Target, thermostable hemolysin from Alcaligenaceae: MPHTKLLALPPGLSVASPSSTSVASLHVHAPDDPMRARIESYIRQRYQQRFGASVHEWLPTLVSVQRDGEIMAAAGYRGAADPLFLERYLAAPIEKYLLDEGAPVARGRIVEAGQFAAIRPGAGRLLVPLLARHLHQQGFEWAVSTLTRELHQRFMRMGLAHQPLCVATADHLSEQERADWGTYYAHGPQVFAGRLHAILARFPEHAA

Starting nanobody, numbered sequentially along its chain: EVQLVESGGGLVQAGGSLRLSCVASGIDIKDDELAWYRQPPGNERDWVATIEDEFTNYADSVKGRFTVSRDNAKNTLYLQMNSLEPEDTATYYCWDSDRDIWGQGTLVTVSS

Structure prediction before any mutation:
């Protein structure tokens, strides 16, 4: 019963901003995209700020939500046709954890999303529906992510349906990898899965 | 039922101070991303301040004069406003950006 819509603002707020006439849009950044380095810097800055982490390996596709030339939020994703980073935390391949009516989900329908970054307040409410729509249009049905306790709680407050799969421990990381992650694992990360159609149903209409 | 209710607005002379409160009911705001916005008469809504975990951020126009804080025991977000200027005249709103819940606002008028 999510009655929260992208357009559901208090009455006095609808006339408050010239930027309410501008539209946030999703931009896709492959590794050779001219703007890719700017998006990487945005994500790196957030990870350094929150965790003291040094991000060296990037998801193959990055996205950004932009409005009036400003980056509002960013993320990355990887389809499960290739091995997923988060599979290192699992005892079995990801599709064994995702059962549709008792059967495994095909790997081609699974996407890992990660490297979430947003500095401006409320930018996650723009990123989540836009990214979910994009991923659904690419043929994915399940999104899986490693979420810190804080980001998981934020997704819960946003009303996003997702289920835990396992704790994400640093036990499988080399000493150098652990150093690169700073304090990240102190934030209790876990692997979660959610269905893209359920996310989209929570946000039935968005600006883009 | 979840509600955010602002209070503490009023008329104040330039150079004065006010403290705004935003009391939450129906939710625990302890870990939420919370923000203050303001809407000057006839103008767009402007971001003022944000609090998330131990981090606070401020718009340049209020930095050094305004302080956002949270009292978890009272489930209340605060905005301390010092050295007020006539340009600070606005309706001030609190916002739980994770839940997309706004308060109804409290009017602050700064007279010269």
């Amino acid at each position: 019963m999510p009655h929260t819509k992208l357009l559901a603002l208090p009455p006095g707020l609808s006339v408050a901003s010239p930027s309410s006439t501008s539209v946030a849009s999703l931009h896709v950044h492959a590794p050779d995209d001219p703007m890719r380095a700017r998006i990487e810097s945005y994500i790196r800055q957030r990870y350094q700020q929150r965790f003291g982490a040094s991000v060296h390996e990037w998801l193959p596709t990055l996205v950004s939500v932009q409005r009036d030339g400003e980056i509002m939020a960013a993320a990355g994703y990887r389809g499960a046709a290739d091995p997923l980073f988060l599979e290192r935390y699992l005892a079995a391949p990801i599709e064994k954890y995702l059962l549709d009516e008792g059967a495994p989900v095909a790997r081609g329908r699974i996407v890992e999303a990660g490297q979430f970054a947003a500095i401006r307040p409320g930018a996650g409410r723009l990123l989540v529906p836009l990214l979910a729509r994009h991923l659904h249009q690419q043929g994915f049905e399940w999104a899986v992510s490693t979420l810190t306790r804080e980001l998981h709680q934020r997704f819960m407050r946003m009303g996003l349906a997702h289920q835990p799969l396992c704790v994400a421990t640093a036990d499988h990381l080399s000493e150098q990898e652990r150093a690169d992650w700073g304090t990240y694992y102190a934030h209790g990360p876990q692997v979660f899965a959610g269905r893209l159609h359920a996310i989209l149903a929570r946000f039935p209409e968005h600006a883009a | 039922e979840v509600q955010l209710v602002e209070s503490g607005g009023g008329l104040v002379q330039a150079g004065g101070s006010l403290r705004l409160s935003c009391v939450a009911s129906g939710i625990d705001i302890k870990d939420d991303e919370l923000a203050w916005y303001r809407q000057p008469p006839g103008n767009e809504r402007d971001w003022v301040a944000t609090i998330e975990d131990e981090f606070t951020n401020y718009a340049d126009s209020v930095k050094g004069r305004f302080t956002v804080s949270r009292d978890n025991a009272k489930n209340t977000l605060y905005l301390q406003m010092n050295s007020l200027e006539p340009e600070d005249t606005a309706t001030y709103y609190c916002w739980d950006s994770d839940r997309d819940i706004w308060g109804q606002g409290t009017l602050v008028t700064v007279s010269s």

All structures and binding outcomes here are computed predictions rather than measurements.

## Variant 1: F55I/R99Y

In the starting design, the first baseline, binder Phe55 rests against target Arg50, and binder Arg99 against the like-charged target Arg157. With both edits, predicted affinity is about unchanged, and the baseline stays.

Ile55 touches target Gln49 and Arg50, while Tyr99 still meets Arg157. The pose shifts, adding a hydrogen bond to target Gln49 but losing one to Arg157 and a salt bridge to Arg50. Gains and losses may cancel.

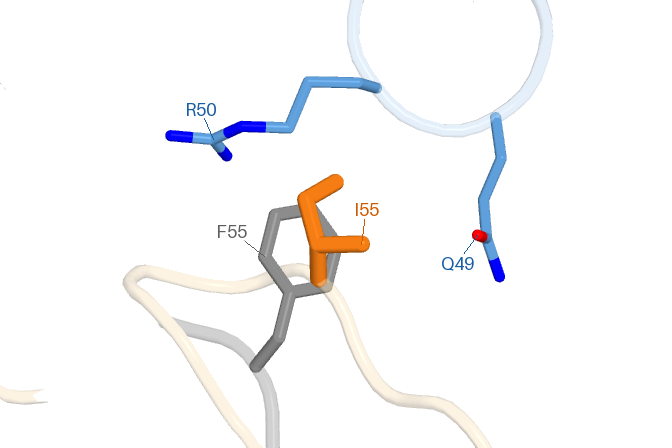
F55I, with the old side chain in gray, the new one in orange, and target Gln49 and Arg50 in blue. Only one of the repeated predictions is pictured each time, with dashes for its possible hydrogen bonds; the description keeps to bonds found in a majority of the models.

## Variant 2: E33K/D100F

Binder Glu33 touches target Pro121 and hydrogen-bonds to the Gly122 backbone; binder Asp100 lies against target Arg125. The modelled interaction gets much weaker.

No reliable pose emerges. Removing two acids and adding a lysine probably suits this arginine-rich surface poorly.

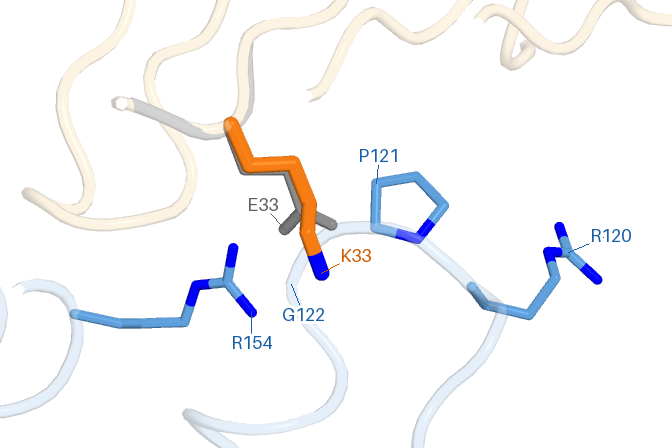
E33K laid onto the baseline pose, with target Arg120, Pro121, Gly122 and Arg154.

## Variant 3: E33Q/S97V

Binder Glu33, beside target Pro121 and Gly122, becomes a neutral amide. Binder Ser97, which grazes those residues and Arg125, becomes valine. Predicted affinity falls.

The binder cannot be placed with confidence, so contacts offer no explanation. Either the lost charge or the branched valine could be responsible.

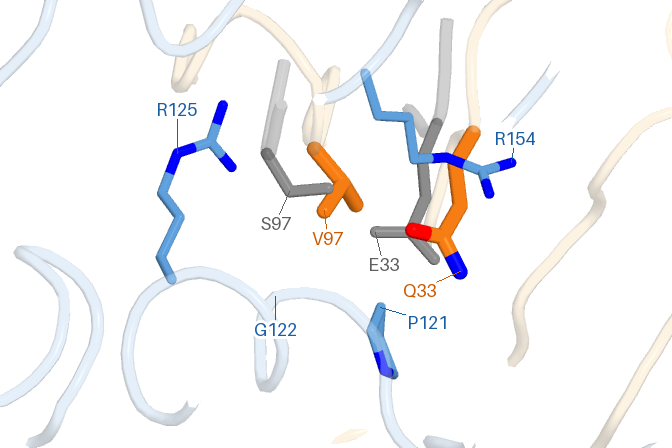
E33Q/S97V with target Pro121, Gly122, Arg125 and Arg154.

## Variant 4: D98F/D100M

In the binder's CDR3 loop, Asp98 forms salt bridges with target Arg154 and Arg157, and Asp100 touches target Arg125. Making both hydrophobic brings a large fall in predicted affinity.

The pose is uncertain. Neither replacement can pair with an arginine's charge, which is a likely cause.

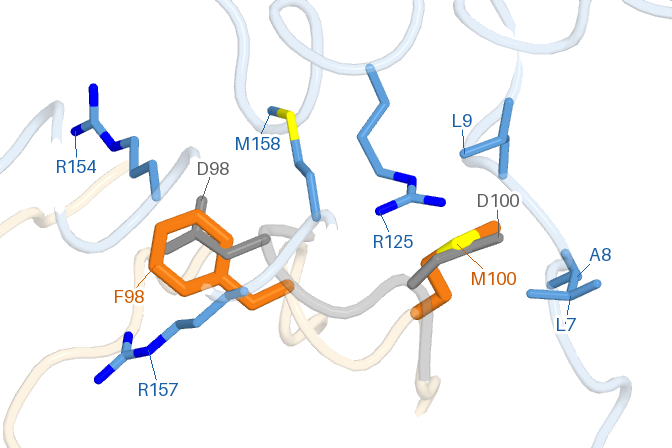
D98F/D100M with target residues including Arg125, Arg154 and Arg157.

## Variant 5: D31Q/D98S

Binder Asp31 has a backbone hydrogen bond to target Arg157, and binder Asp98 bridges target Arg154 and Arg157. The edits weaken the modelled interaction.

In a shifted pose, both new residues only brush the target, and binder Glu52 loses its salt bridge to target Arg46. Losing the Asp98 charge pairs plausibly matters, though that edit is not isolated.

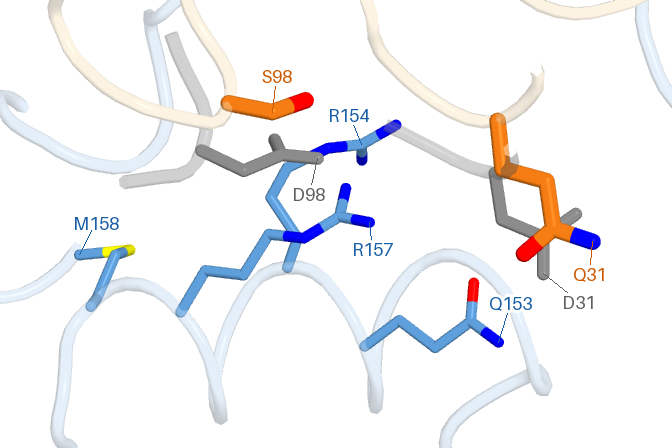
D31Q/D98S with target Gln153, Arg154, Arg157 and Met158.

## Variant 6: D31E/D53S

Binder Asp31, with its backbone bond to target Arg157, grows by one carbon. Binder Asp53, close to the like-charged target Glu150, becomes serine. Predicted affinity rises, and this variant becomes the baseline.

The pose adjusts, Glu31 keeps the backbone bond, and Ser53 makes no lasting contact. Relief of repulsion from Glu150 may explain the gain, although the longer acid could also contribute.

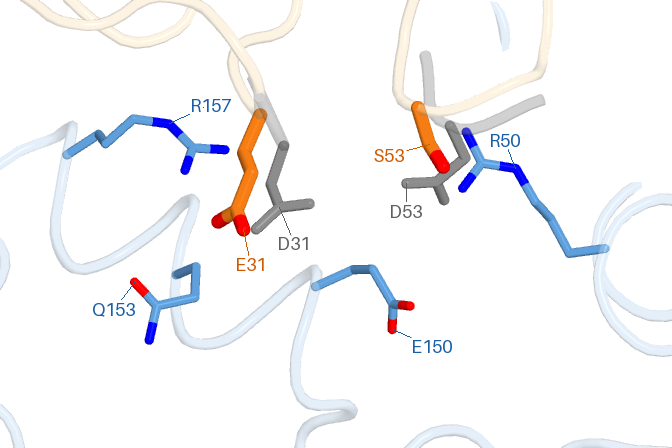
D31E/D53S with target Arg50, Glu150, Gln153 and Arg157.

## Variant 7: S97A

Binder Ser97 makes only marginal contact with target Pro121, Gly122 and Arg125. Without its hydroxyl, the modelled interaction gets weaker.

Ala97 grazes the same residues, so the contacts do not explain the result. The hydroxyl might help hold CDR3 in shape.

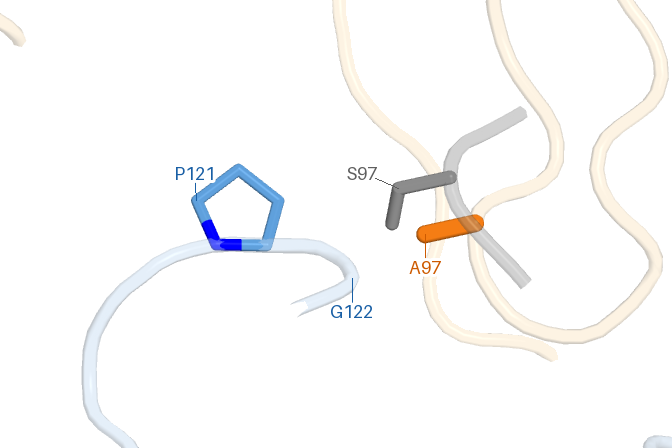
S97A with target Pro121 and Gly122.

## Variant 8: T50M

Thr50, in the binder's CDR2, sits against target Pro121. Methionine strengthens the modelled interaction, and the edit joins the baseline.

Met50 reaches both target Arg120 and Pro121. As the pose shifts, binder Asn57 gains a hydrogen bond to the target Ile119 backbone, while binder Trp95 leaves Pro121. The longer, flexible side chain probably covers this target loop more fully.

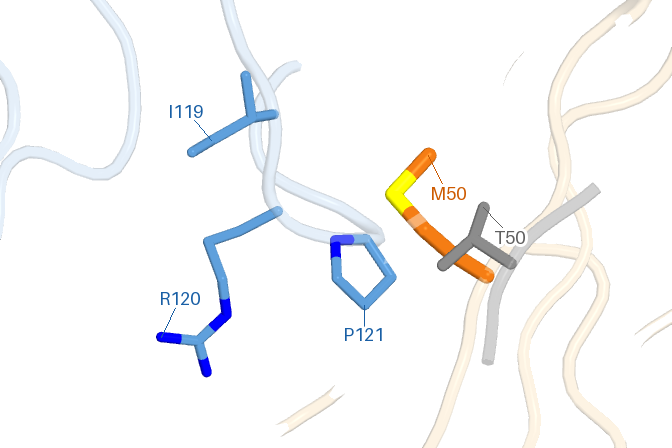
T50M with target Ile119, Arg120 and Pro121.

## Variant 9: E52R/N57Q

Binder Glu52 forms salt bridges with target Arg50 and Arg154, and binder Asn57 bonds to the target Ile119 backbone. Predicted affinity falls sharply.

Arg52 hydrogen-bonds to the target Ala118 backbone but sits near the positive Arg46 and Arg154. Gln57 hardly reaches Ile119, and the shifted pose costs binder Met50 and Phe55 some packing. Losing the salt bridges and the Ile119 bond together likely outweighs the gains.

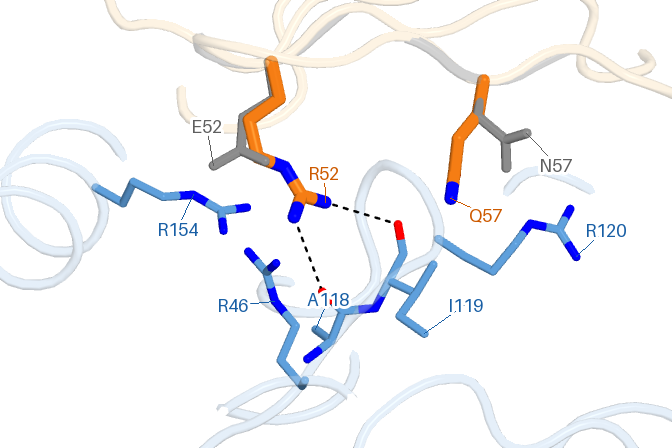
E52R/N57Q, with the old binder laid onto the new pose, near target Arg46, Ala118, Ile119 and Arg154.

## Variant 10: F55W/S97N

Binder Phe55 lies against target Gln49 and Arg50, while binder Ser97 skims target Gly122 and Arg125. With both enlarged, the modelled interaction is weaker.

Trp55 contacts target Arg46 and Arg50, and Asn97 hydrogen-bonds to Arg125. However, the pose moves, and binder Glu31 and Asp32 lose contacts with target Arg157. The local gains may come at the expense of that more distant patch.

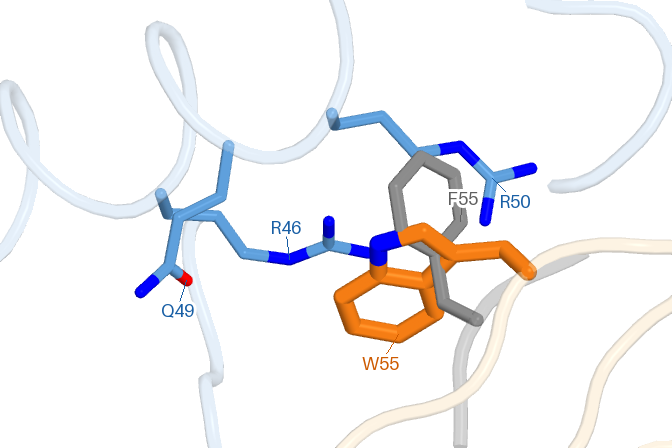
F55W with target Arg46, Gln49 and Arg50.

## Variant 11: F55L/R99E

Binder Phe55, against target Gln49 and Arg50, becomes leucine, and binder Arg99, against target Arg157, reverses charge. Predicted affinity drops.

Leu55 keeps only Gln49, and Glu99 scarcely meets Arg157. Despite some new contacts elsewhere, binder Glu31 loses its salt bridge to target Arg149 and its bond to Arg157. Arginines can stack despite their like charges, so Arg99 may supply useful packing.

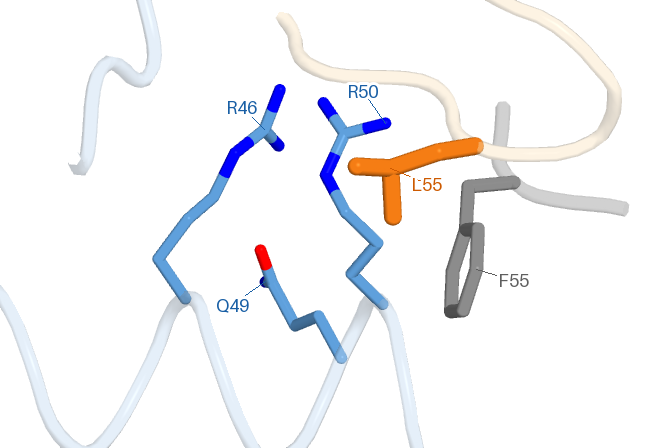
F55L with target Arg46, Gln49 and Arg50.

## Variant 12: E52R/E54D

Binder Glu52 pairs with target Arg50 and Arg154, whereas binder Glu54 has no consistent partner. Predicted affinity rises, and both edits are carried into the baseline.

Asp54 forms salt bridges with target Arg46 and Arg50. Arg52, still near positive charges, bonds to the target Ala118 backbone and lies along Arg154. In the shifted pose, binder Phe55 moves onto target Ile119, and binder Trp95 regains target Pro121.

E52R also appears in variant 9, so its context seems decisive. Here Asp54 probably takes over the charge pairing, while Asn57 is preserved.

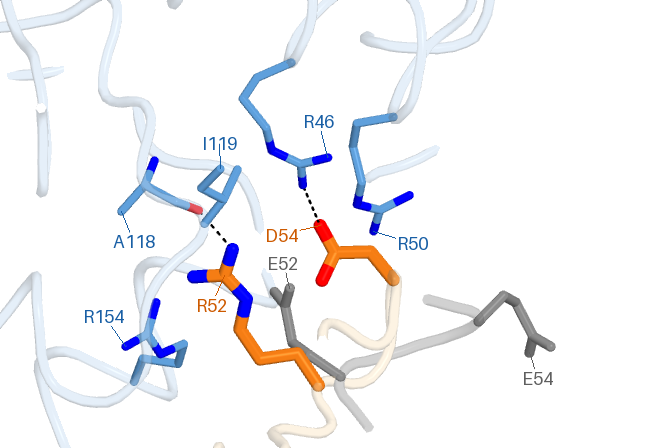
E52R/E54D with target Arg46, Arg50, Ala118, Ile119 and Arg154.

## Variant 13: F55L/R99D

Binder Phe55 now rests on target Arg46 and Ile119, and binder Arg99 remains against target Arg157. The modelled interaction becomes far weaker.

Neither new residue holds a target contact, and the pose shifts, costing the binder's CDR1 contacts with target Arg149, Arg154 and Arg157. As in variant 11, the smaller side chains appear to give up packing without gaining a salt bridge.

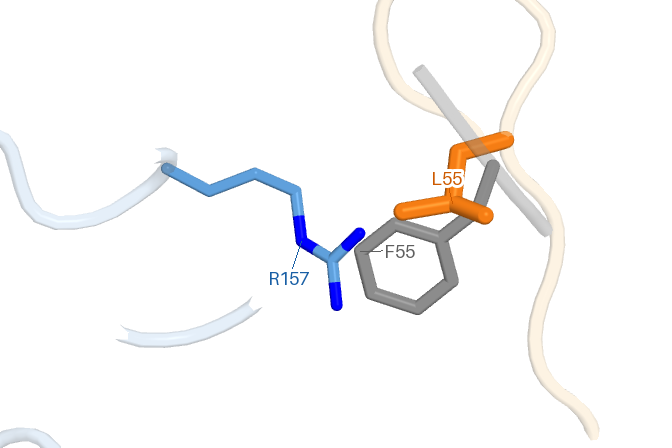
F55L, with the old binder laid onto the new pose and target Arg157 drawn.

## Variant 14: S53D/N57Q

Binder Ser53 lightly touches target Glu150, and binder Asn57 hydrogen-bonds to the target Ile119 backbone. This pair of edits lowers predicted affinity.

Asp53 gains a salt bridge to target Arg50 but presses against Glu150. Gln57 touches Ile119 without the hydrogen bond, and binder Met50 loses target Arg120. Renewed acid repulsion and the missing bond are both plausible causes, consistent with variants 6 and 9.

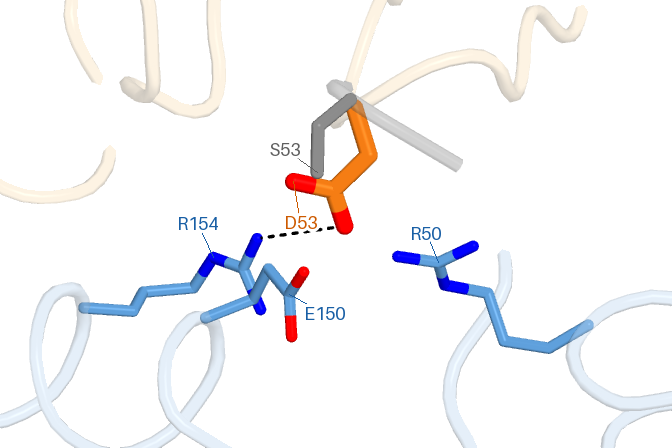
S53D with target Arg50, Glu150 and Arg154.

## Variant 15: A35M/D98E

Binder Ala35 touches target Pro121. Binder Asp98 bridges target Arg154 and Arg157 and has a backbone hydrogen bond to Arg125. Predicted affinity falls steeply.

No dependable pose is found. Since charge is conserved, size is the likelier problem: methionine may crowd Pro121, or glutamate may misplace the carboxylate.

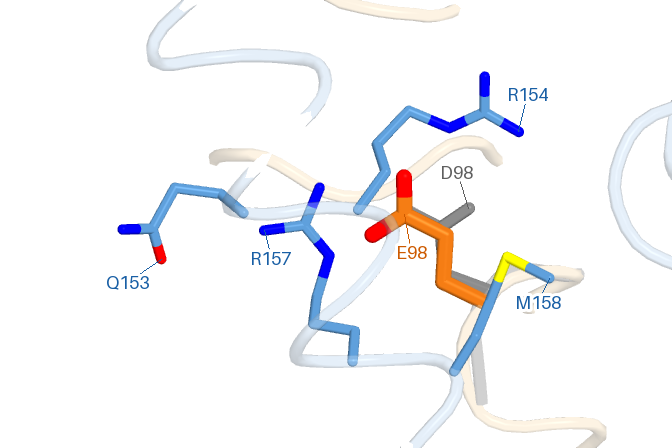
D98E laid onto the baseline pose, with target Gln153, Arg154, Arg157 and Met158.

## Variant 16: R52F/F55V

Binder Arg52 bonds to the target Ala118 backbone and lies along Arg154, while binder Phe55 covers target Arg46 and Ile119. The modelled interaction weakens greatly.

Phe52 keeps the Arg154 contact, but its ring cannot make the hydrogen bond. Val55 only grazes target Arg50, and in the shifted pose binder Asp54 loses its salt bridge to that residue. Together, the edits probably loosen the seating of CDR2.

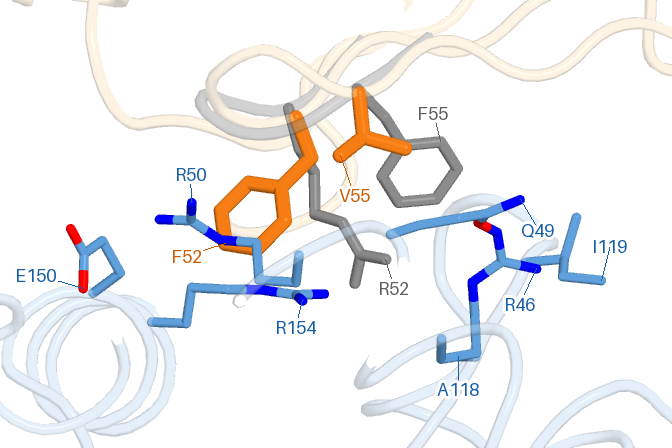
R52F/F55V with target residues including Arg46, Arg50, Ala118, Ile119 and Arg154.

## What the predictions favor

The best design is variant 12, which carries D31E/T50M/E52R/D53S/E54D. Its predicted affinity is far above that of the start, and its interface is modelled with confidence.

Final sequence: EVQLVESGGGLVQAGGSLRLSCVASGIDIKEDELAWYRQPPGNERDWVAMIRSDFTNYADSVKGRFTVSRDNAKNTLYLQMNSLEPEDTATYYCWDSDRDIWGQGTLVTVSS

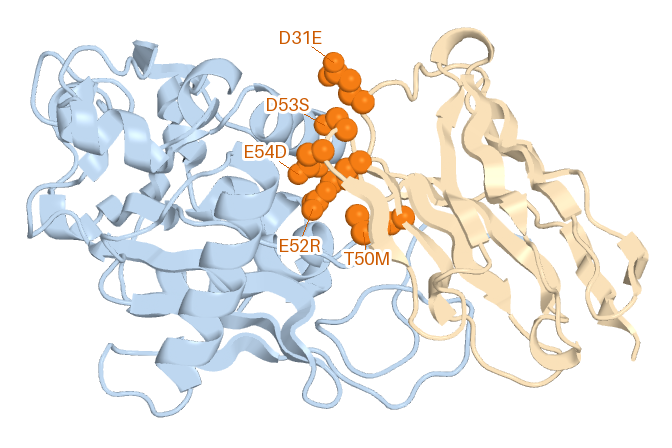
The whole final complex, with the target in pale blue, the binder in pale orange and side chains that differ from the start as orange spheres.

The predictions favor well-placed acids facing the target's arginines. Binder Glu31 pairs with target Arg149, and likewise Asp32 with Arg157, Glu33 with Arg154, Asp54 with Arg46 and Arg50, Asp98 with Arg154 and Arg157, and Asp100 with Arg125.

Along the target loop from Ala118 to Gly122, they favor nonpolar cover and hydrogen bonds to the backbone. Binder Met50 joins Ala35, Tyr37, Trp47 and Trp95 around target Pro121, while binder Glu33, Asn57 and Arg52 supply the bonds, the last favored only alongside Asp54. They also favor keeping the binder's aromatic Phe55, small polar Ser97, and a large residue at 99 against target Arg157.

The predictions argue against removing the binder's acids at 33, 98 and 100, placing acids at 53 or 99, lengthening 35, 57 or 98, and using leucine or valine at 55. These cautions rest on paired edits, since only T50M and S97A are tested alone.